# Editing a minibinder against the repressor AseR

The target was the bacterial HTH-type transcriptional repressor AseR.

Target sequence: MAHITFTETVTIHQALSDPLRILIMRLLMERELCVCELVRALEEPQYKVSRHLAVLKNAGLVRDWREGTWMHYELAPTLPETWMAALRALMAVWDTQTEIQATLWRLHQRADRKPGEAVGCCKE

Starting binder: QNKLFGLDAEYELGKALLKKLDKGYDFTGLPKEFVESRIRVYEFGVKNAKSDKERAAAQAWLDAFLLIRERQEKLQ

Structure prediction before any mutation:
């Protein structure tokens, strides 16, 4: 979305009006993530995370791509700088919330894995 | 191959960052709001750790970002 209409602005606000979608957006502001990293940090089932990612993608806030068997997500590179500035301002507000801090804390910890556990965690 | 798991990996990565800082690697170019956000996250981790291992991992990362912030402040 190089140029965002007023209707598209409303759609973006609607997409951000959900606790899980706010958490997803905040995680993706850190870096691109695969779906299993999102599932682990959010502690939500993959089908639910994927449904909310679709809403964010349809609003033009995120994009996806596939690398082998893994789906990756990132903030949409077509977002105008005005929206990036707004998201950074929202980040400062969001980061005062304990749930945001806890979710970021889980993202920055590596997943606990037993020796020999398969590298297919994103397939769940 | 070296396989790191969970909290042991987080502790080692935090210590590795501190070691890079001690060797003179410069992270002062990071956005100040990013550094502050990381400090908040790792302060949360230290306060809410459920084990000594979890607390040590959080503390290692916190120490690294506190040092980065200190160096950013000295450049002003």
């Amino acid at each position: 979305m190089a140029h965002i209409t007023f209707t598209e602005t409303v759609t973006i606000h609607q997409a951000l009006s959900d606790p899980l979608r706010i958490l997803i957006m905040r995680l993706l502001m850190e870096r691109e993530l695969c779906v299993c990293e999102l599932v682990r940090a959010l502690e939500e089932p993959q089908y639910k995370v994927s449904r909310h990612l679709a809403v964010l993608k349809n609003a033009g806030l995120v994009r996806d791509w596939r690398e082998g068997t893994w789906m990756h997500y990132e903030l949409a590179p077509t977002l105008p700088e005005t929206w990036m500035a707004a998201l950074r301002a929202l980040m400062a507000v969001w980061d005062t919330q304990t749930e945001i801090q806890a979710t970021l804390w889980r993202l920055h910890q590596r997943a606990d894995r037993k020796p020999g556990e398969a590298v297919g965690c994103c397939k769940e | 191959q070296n396989k790191l798991f969970g909290l042991d990996a987080e502790y080692e990565l935090g210590k590795a960052l501190l070691k890079k800082l001690d060797k003179g690697y410069d992270f002062t170019g990071l956005p100040k709001e990013f550094v502050e956000s990381r400090i908040r996250v790792y302060e949360f981790g230290v306060k809410n750790a459920k084990s000594d291992k979890e607390r040590a991992a959080a503390q290692a990362w916190l120490d690294a970002f506190l040092l980065i912030r200190e160096r950013q402040e000295k450049l002003q």

All structures, and all gains, losses and ties in binding, were computed rather than measured.

## 1. Phe44His

Judged against the starting design, Phe44His conferred diminished predicted binding. Neither phenylalanine nor the more polar histidine at this helix 2 position gave a reliable placement on the target, so contacts could not explain the difference. The starting design was retained.

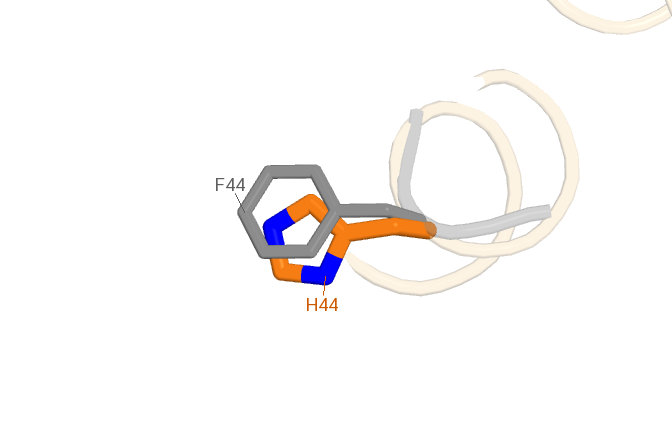
Phe44His, with the old binder overlaid on the new pose and no target residue near enough to draw (in all close-ups, old side chains are gray, new ones orange and target residues blue). Throughout, dashed lines are the polar contacts of just the one model drawn; the text goes by what most predictions agree on, which may be fewer bonds.

## 2. Glu54Ala

The Glu54Ala variant's predicted grip on the target was tighter than before. The binder now settled into a defined position, with Ala54 in helix 3 grazing target Trp105. So light a contact suggested that removing a charged side chain near the indole ring mattered more than adding alanine. This variant became the best design so far.

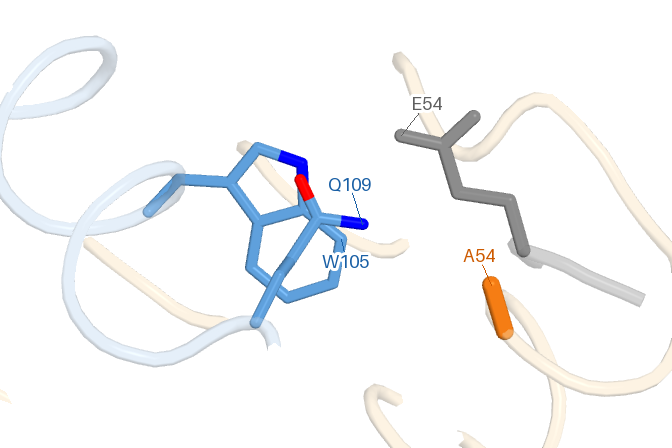
Glu54Ala, shown with target Trp105 and Gln109.

## 3. Ala49Glu

After Ala49Glu, the binder showed a predicted loss in affinity relative to the best design so far. Ala49, in a loop, had lightly touched target Trp105, whereas the variant could not be placed reliably. A larger, charged side chain may have fitted poorly there, and the edit was dropped.

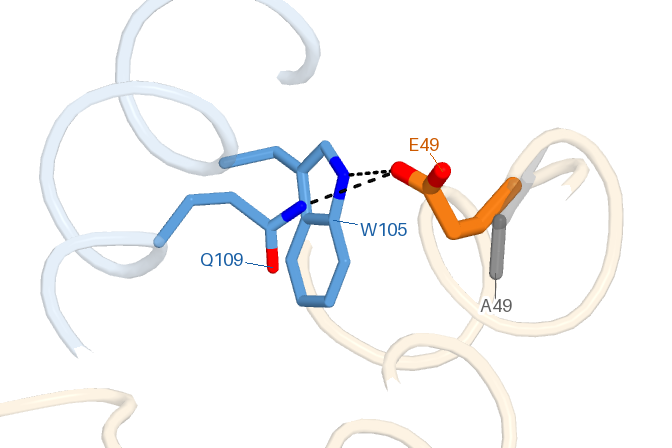
Ala49Glu, shown with target Trp105 and Gln109.

## 4. Phe44Met

Predicted affinity for the Phe44Met variant went down sharply. In the best design so far, Phe44 lay against target Thr98, Gln101, Ala102 and Trp105; with methionine, the binding mode became uncertain. A flexible hydrophobic chain apparently could not replace the broad, rigid ring, so Phe44 stayed.

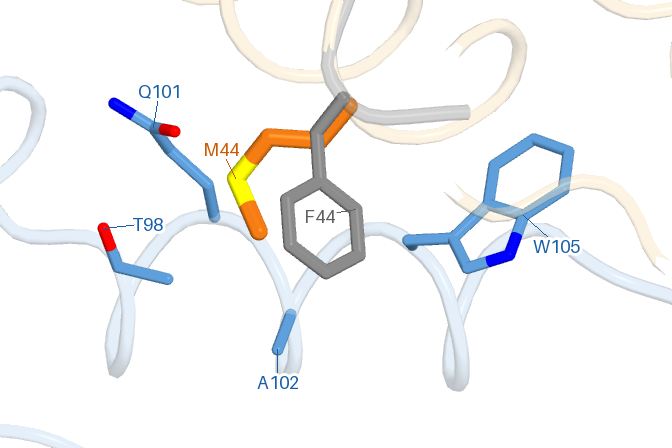
Phe44Met, overlaid on the earlier design's pose, with target Thr98, Gln101, Ala102 and Trp105.

## 5. Ala49Val

Introduced into this binder, Ala49Val was a large setback for predicted binding. The light contact with target Trp105 gave way to an ill-defined complex. Because uncharged valine fared poorly as well as glutamate, size seemed a likelier problem than charge. Ala49 was kept.

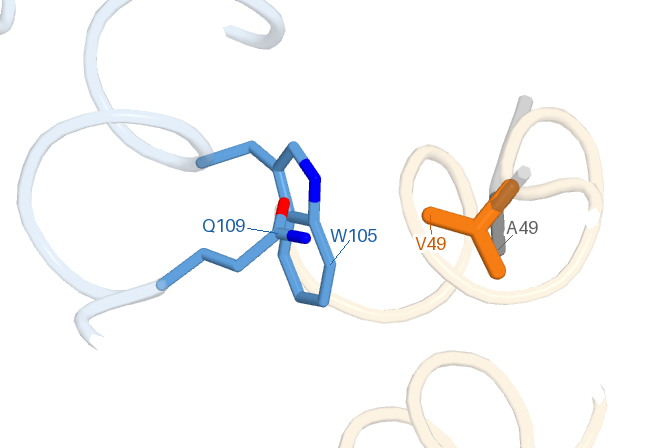
Ala49Val, shown with target Trp105 and Gln109.

## 6. Ala9Pro

The Ala9Pro change was roughly neutral for predicted binding. Neither residue made a lasting target contact, although binder Ser37 gained packing against target Asp95. Proline was probably tolerated because it fell near the start of helix 1, where it is less disruptive than mid-helix. It was not carried forward.

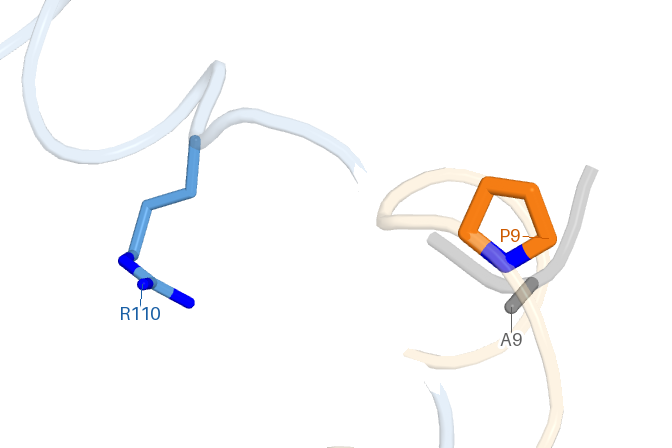
Ala9Pro, shown with target Arg110.

## 7. Arg38Lys

Judged against the best design so far, Arg38Lys conferred weaker predicted binding. Arg38, in helix 2, had formed a salt bridge with target Glu30. Lysine kept that bridge and added a hydrogen bond to target His108, but the binder shifted. The contacts alone did not account for the loss, and arginine was retained.

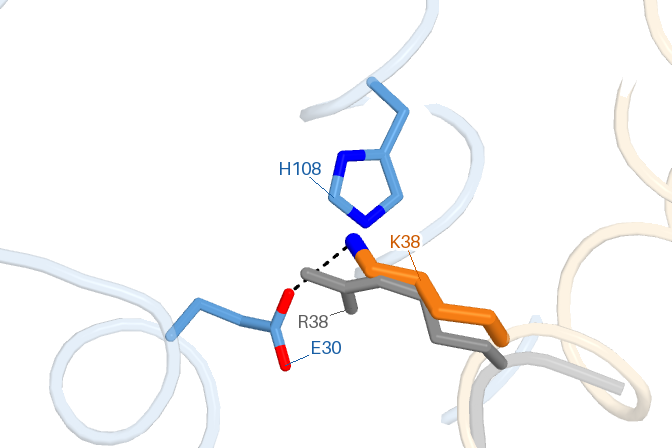
Arg38Lys, shown with target Glu30 and His108.

## 8. Ala49Tyr

The Ala49Tyr variant's modelled grip was far looser than before. Replacing the small loop residue beside target Trp105 with an aromatic ring left no dependable binding mode. With glutamate and valine, this pointed to a position with little spare room, and alanine again stayed.

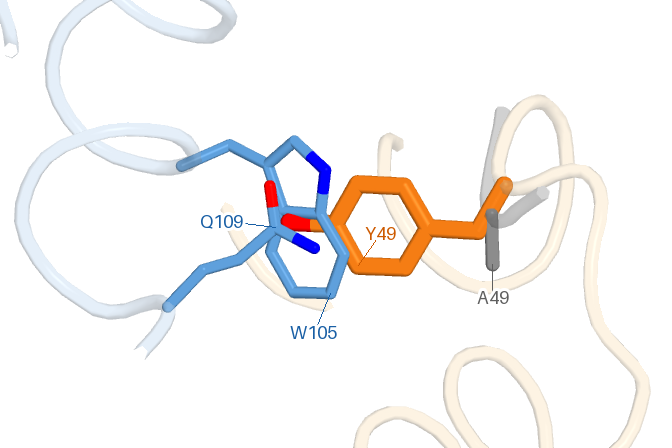
Ala49Tyr, overlaid on the earlier design's pose, with target Trp105 and Gln109.

## 9. Ser37Ala

After Ser37Ala, predicted affinity fell below that of the best design so far. Ser37, in helix 2, had hydrogen-bonded to target Arg26 and Asp95. Alanine only rested against Asp95, and the binder moved. The hydroxyl, able both to donate and to accept hydrogen bonds, probably suited this charged pair and was kept.

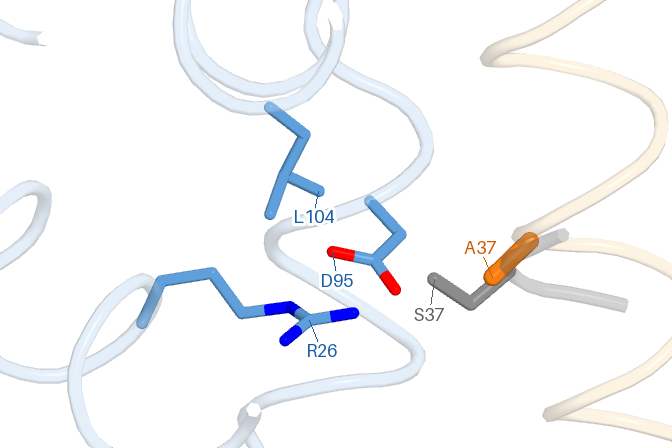
Ser37Ala, shown with target Arg26, Asp95 and Leu104.

## 10. Val41Ala

Predicted affinity for the Val41Ala variant dropped steeply. Val41, in helix 2, had nestled against target Leu104 and Trp105, and without it the binder had no well-defined position. Removing two methyl groups likely left a gap in the hydrophobic centre of the interface. The edit was discarded.

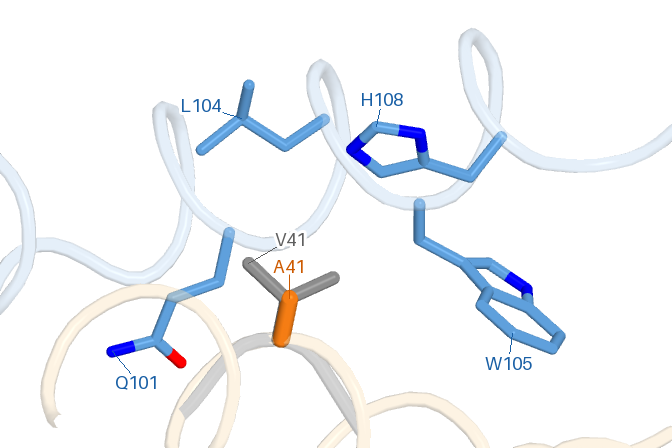
Val41Ala, overlaid on the earlier design's pose, with target Gln101, Leu104, Trp105 and His108.

## 11. Arg40Lys

In this binder, Arg40Lys was a setback for predicted binding. Arg40, in helix 2, had lain against target Thr96 and Gln101, while lysine kept only the Gln101 contact. The binder shifted, and its Leu7 gained packing against target Gln109. These mixed changes offered no clear cause, and Arg40 remained.

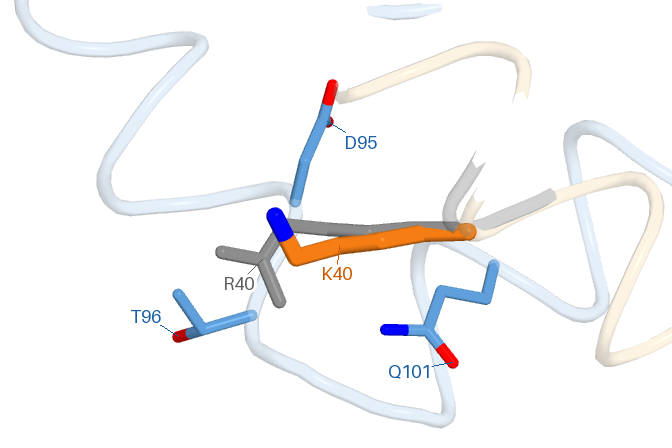
Arg40Lys, shown with target Asp95, Thr96 and Gln101.

## 12. Phe27Tyr/Glu33Ala/Phe44Gln/Ala54Glu

The Phe27Tyr/Glu33Ala/Phe44Gln/Ala54Glu change hurt predicted binding severely. Loop residue Phe27 had made no stable target contact, and Glu33, in helix 2, had only brushed target Met91 and Ala92. The other edits removed the Phe44 ring and restored the charge at position 54, both next to target Trp105. Earlier variants made these two plausible causes of the now uncertain placement, but neither was isolated here. None of the four was kept.

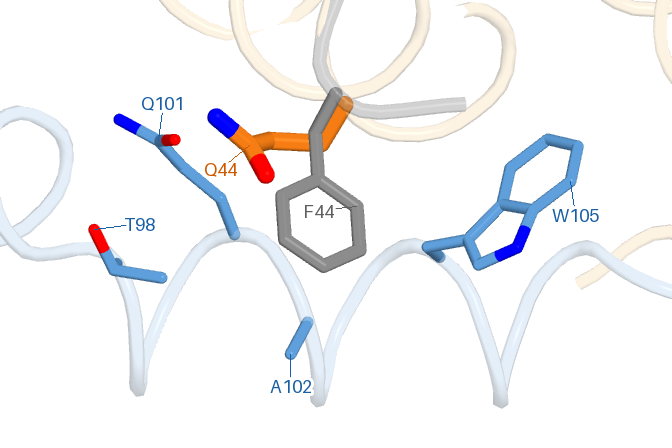
Phe44Gln, overlaid on the earlier design's pose, with target Thr98, Gln101, Ala102 and Trp105.

## 13. Lys3His

Judged against the best design so far, Lys3His conferred reduced predicted binding. Neither side chain in this N-terminal loop engaged the target consistently. The binder shifted, but direct contacts did not explain the result, and Lys3 stayed.

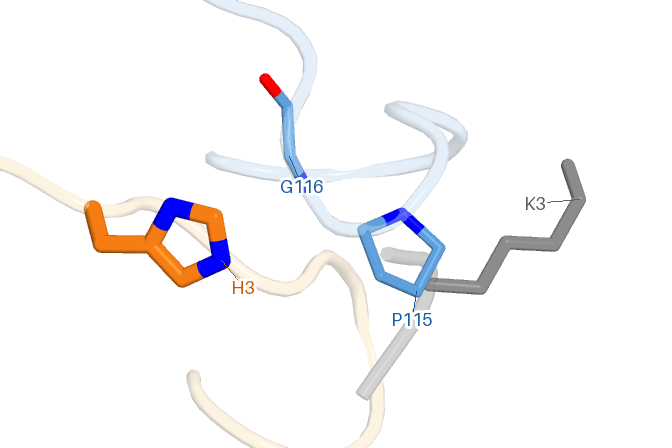
Lys3His, with the old binder overlaid on the new pose, shown with target Pro115 and Gly116.

## 14. Arg40Gly

The Arg40Gly variant's predicted grip was essentially no tighter or looser than before. Glycine lost the contact with target Thr96 and only skimmed Gln101. As the binder shifted, its Glu33 and Ser37 gained packing against target Ala92 and Asp95, respectively, while Ser37 lost its hydrogen bond to target Arg26. These changes may have offset one another; in any case, lost side-chain packing alone could not explain the earlier lysine result. The edit was not adopted.

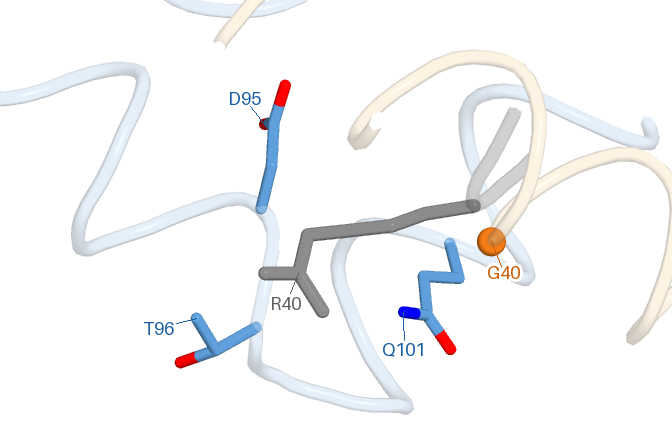
Arg40Gly, shown with target Asp95, Thr96 and Gln101.

## 15. Glu10Leu

After Glu10Leu, the binder showed a large predicted gain in affinity over the best design so far. Glu10, in helix 1, had made only glancing contact with target His108 and Gln109, whereas leucine sat against Trp105 and His108. The binder also repositioned, bringing its Leu7 against target Gln109 and its Ser37 against target Asp95. A nonpolar side chain probably covered the two rings better than a carboxylate, which is costly to remove from water. The edit was carried forward.

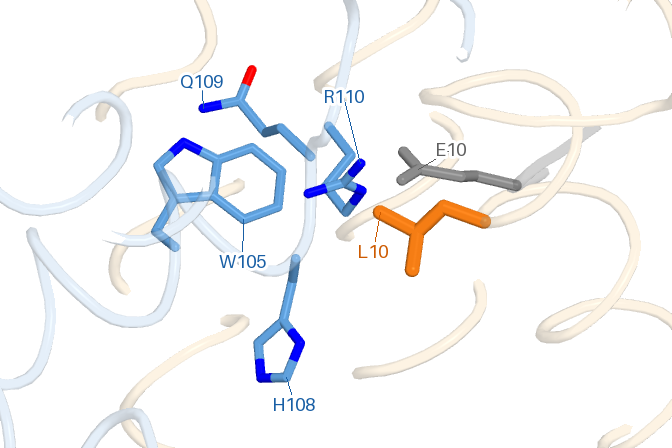
Glu10Leu, shown with target Trp105, His108, Gln109 and Arg110.

## 16. Gly45Ala

Predicted affinity for the Gly45Ala variant went down substantially. Gly45, in helix 2, had just reached target Trp105, and adding one methyl group left the complex poorly defined. Although alanine usually stabilizes helices, glycine probably left space needed for the indole ring. Gly45 was retained.

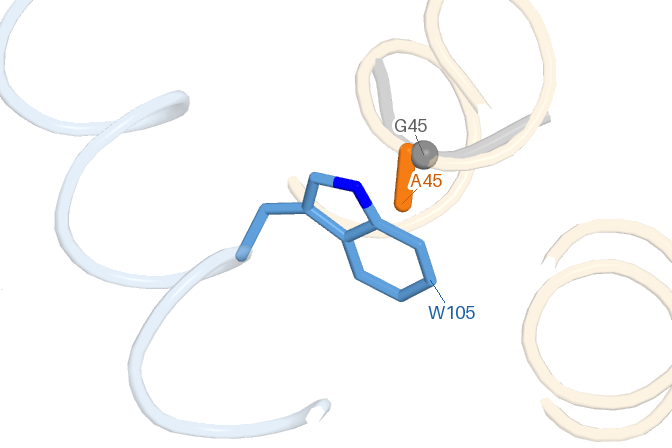
Gly45Ala, overlaid on the earlier design's pose, with target Trp105.

## 17. Leu7Pro

Introduced into this binder, Leu7Pro was a setback for predicted binding. Leu7, at the start of helix 1, had both packed against target Gln109 and shared a backbone-to-backbone hydrogen bond with it. Proline, which constrains the backbone and lacks an amide hydrogen, made only a faint contact. The poorer packing may have contributed, and the edit was dropped.

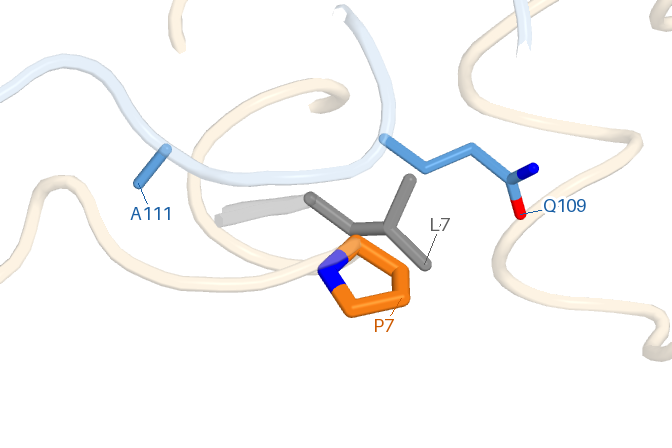
Leu7Pro, shown with target Gln109 and Ala111.

## 18. Leu7Val/Leu13Arg/Tyr25Glu/Phe34Lys

The Leu7Val/Leu13Arg/Tyr25Glu/Phe34Lys change helped predicted binding. Val7 kept the packing against target Gln109, though not the backbone hydrogen bond. In helix 1, where Leu13 had made no lasting contact, the longer Arg13 hydrogen-bonded to the backbone of target Ala111. Positions 25 (loop) and 34 (helix 2) had no persistent target contact before or after.

Elsewhere, binder Gly6 gained a backbone hydrogen bond to target Asp112, and binder Arg38 no longer lay near the like-charged target Arg26. Any of these changes could have contributed, so no single edit could be credited. All four were kept.

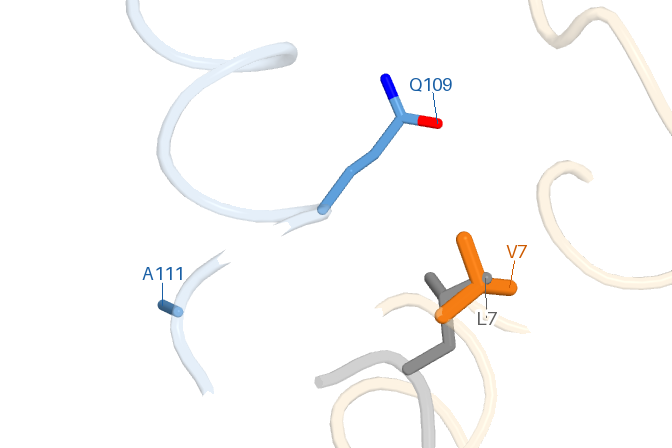
Leu7Val, shown with target Gln109 and Ala111.

## Final design and interface preferences

The best design overall was Leu7Val/Glu10Leu/Leu13Arg/Tyr25Glu/Phe34Lys/Glu54Ala. It had a confidently modelled interface and was predicted to bind far better than the starting design.

Final binder: QNKLFGVDALYERGKALLKKLDKGEDFTGLPKEKVESRIRVYEFGVKNAKSDKARAAAQAWLDAFLLIRERQEKLQ

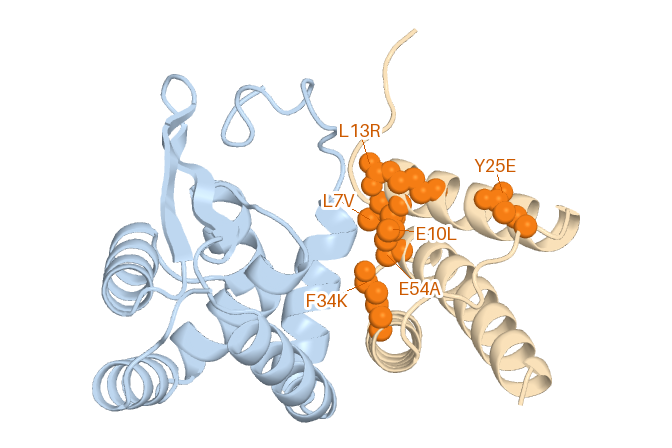
The final complex, with the target pale blue, the binder pale orange and side chains that differ from the start as orange spheres.

The predictions favored a close, largely nonpolar fit around target Trp105 and its helical neighbours. Binder Leu10, Val41, Tyr42, Phe44 and Ala58 all lay against that tryptophan. Leucine was preferred to glutamate at position 10, branched valine to alanine at 41, and the phenyl ring to the alternatives tried at 44. Small residues were favored nearby: Gly45, Ala49 and Ala54.

Around this core, the predictions favored a hydroxyl at binder position 37 for target Arg26 and Asp95, and arginine at 38 for target Glu30. Arg40 was preferred to lysine but appeared dispensable. At the other end, binder Val7 packed against target Gln109, while Phe5, Gly6 and Arg13 engaged the target loop at Ala111 and Asp112, although their individual contributions were not isolated.

The predictions disfavored glutamate beside target Trp105, added bulk at binder positions 45 and 49, proline at 7, and loss of hydrophobic coverage at 41 or 44.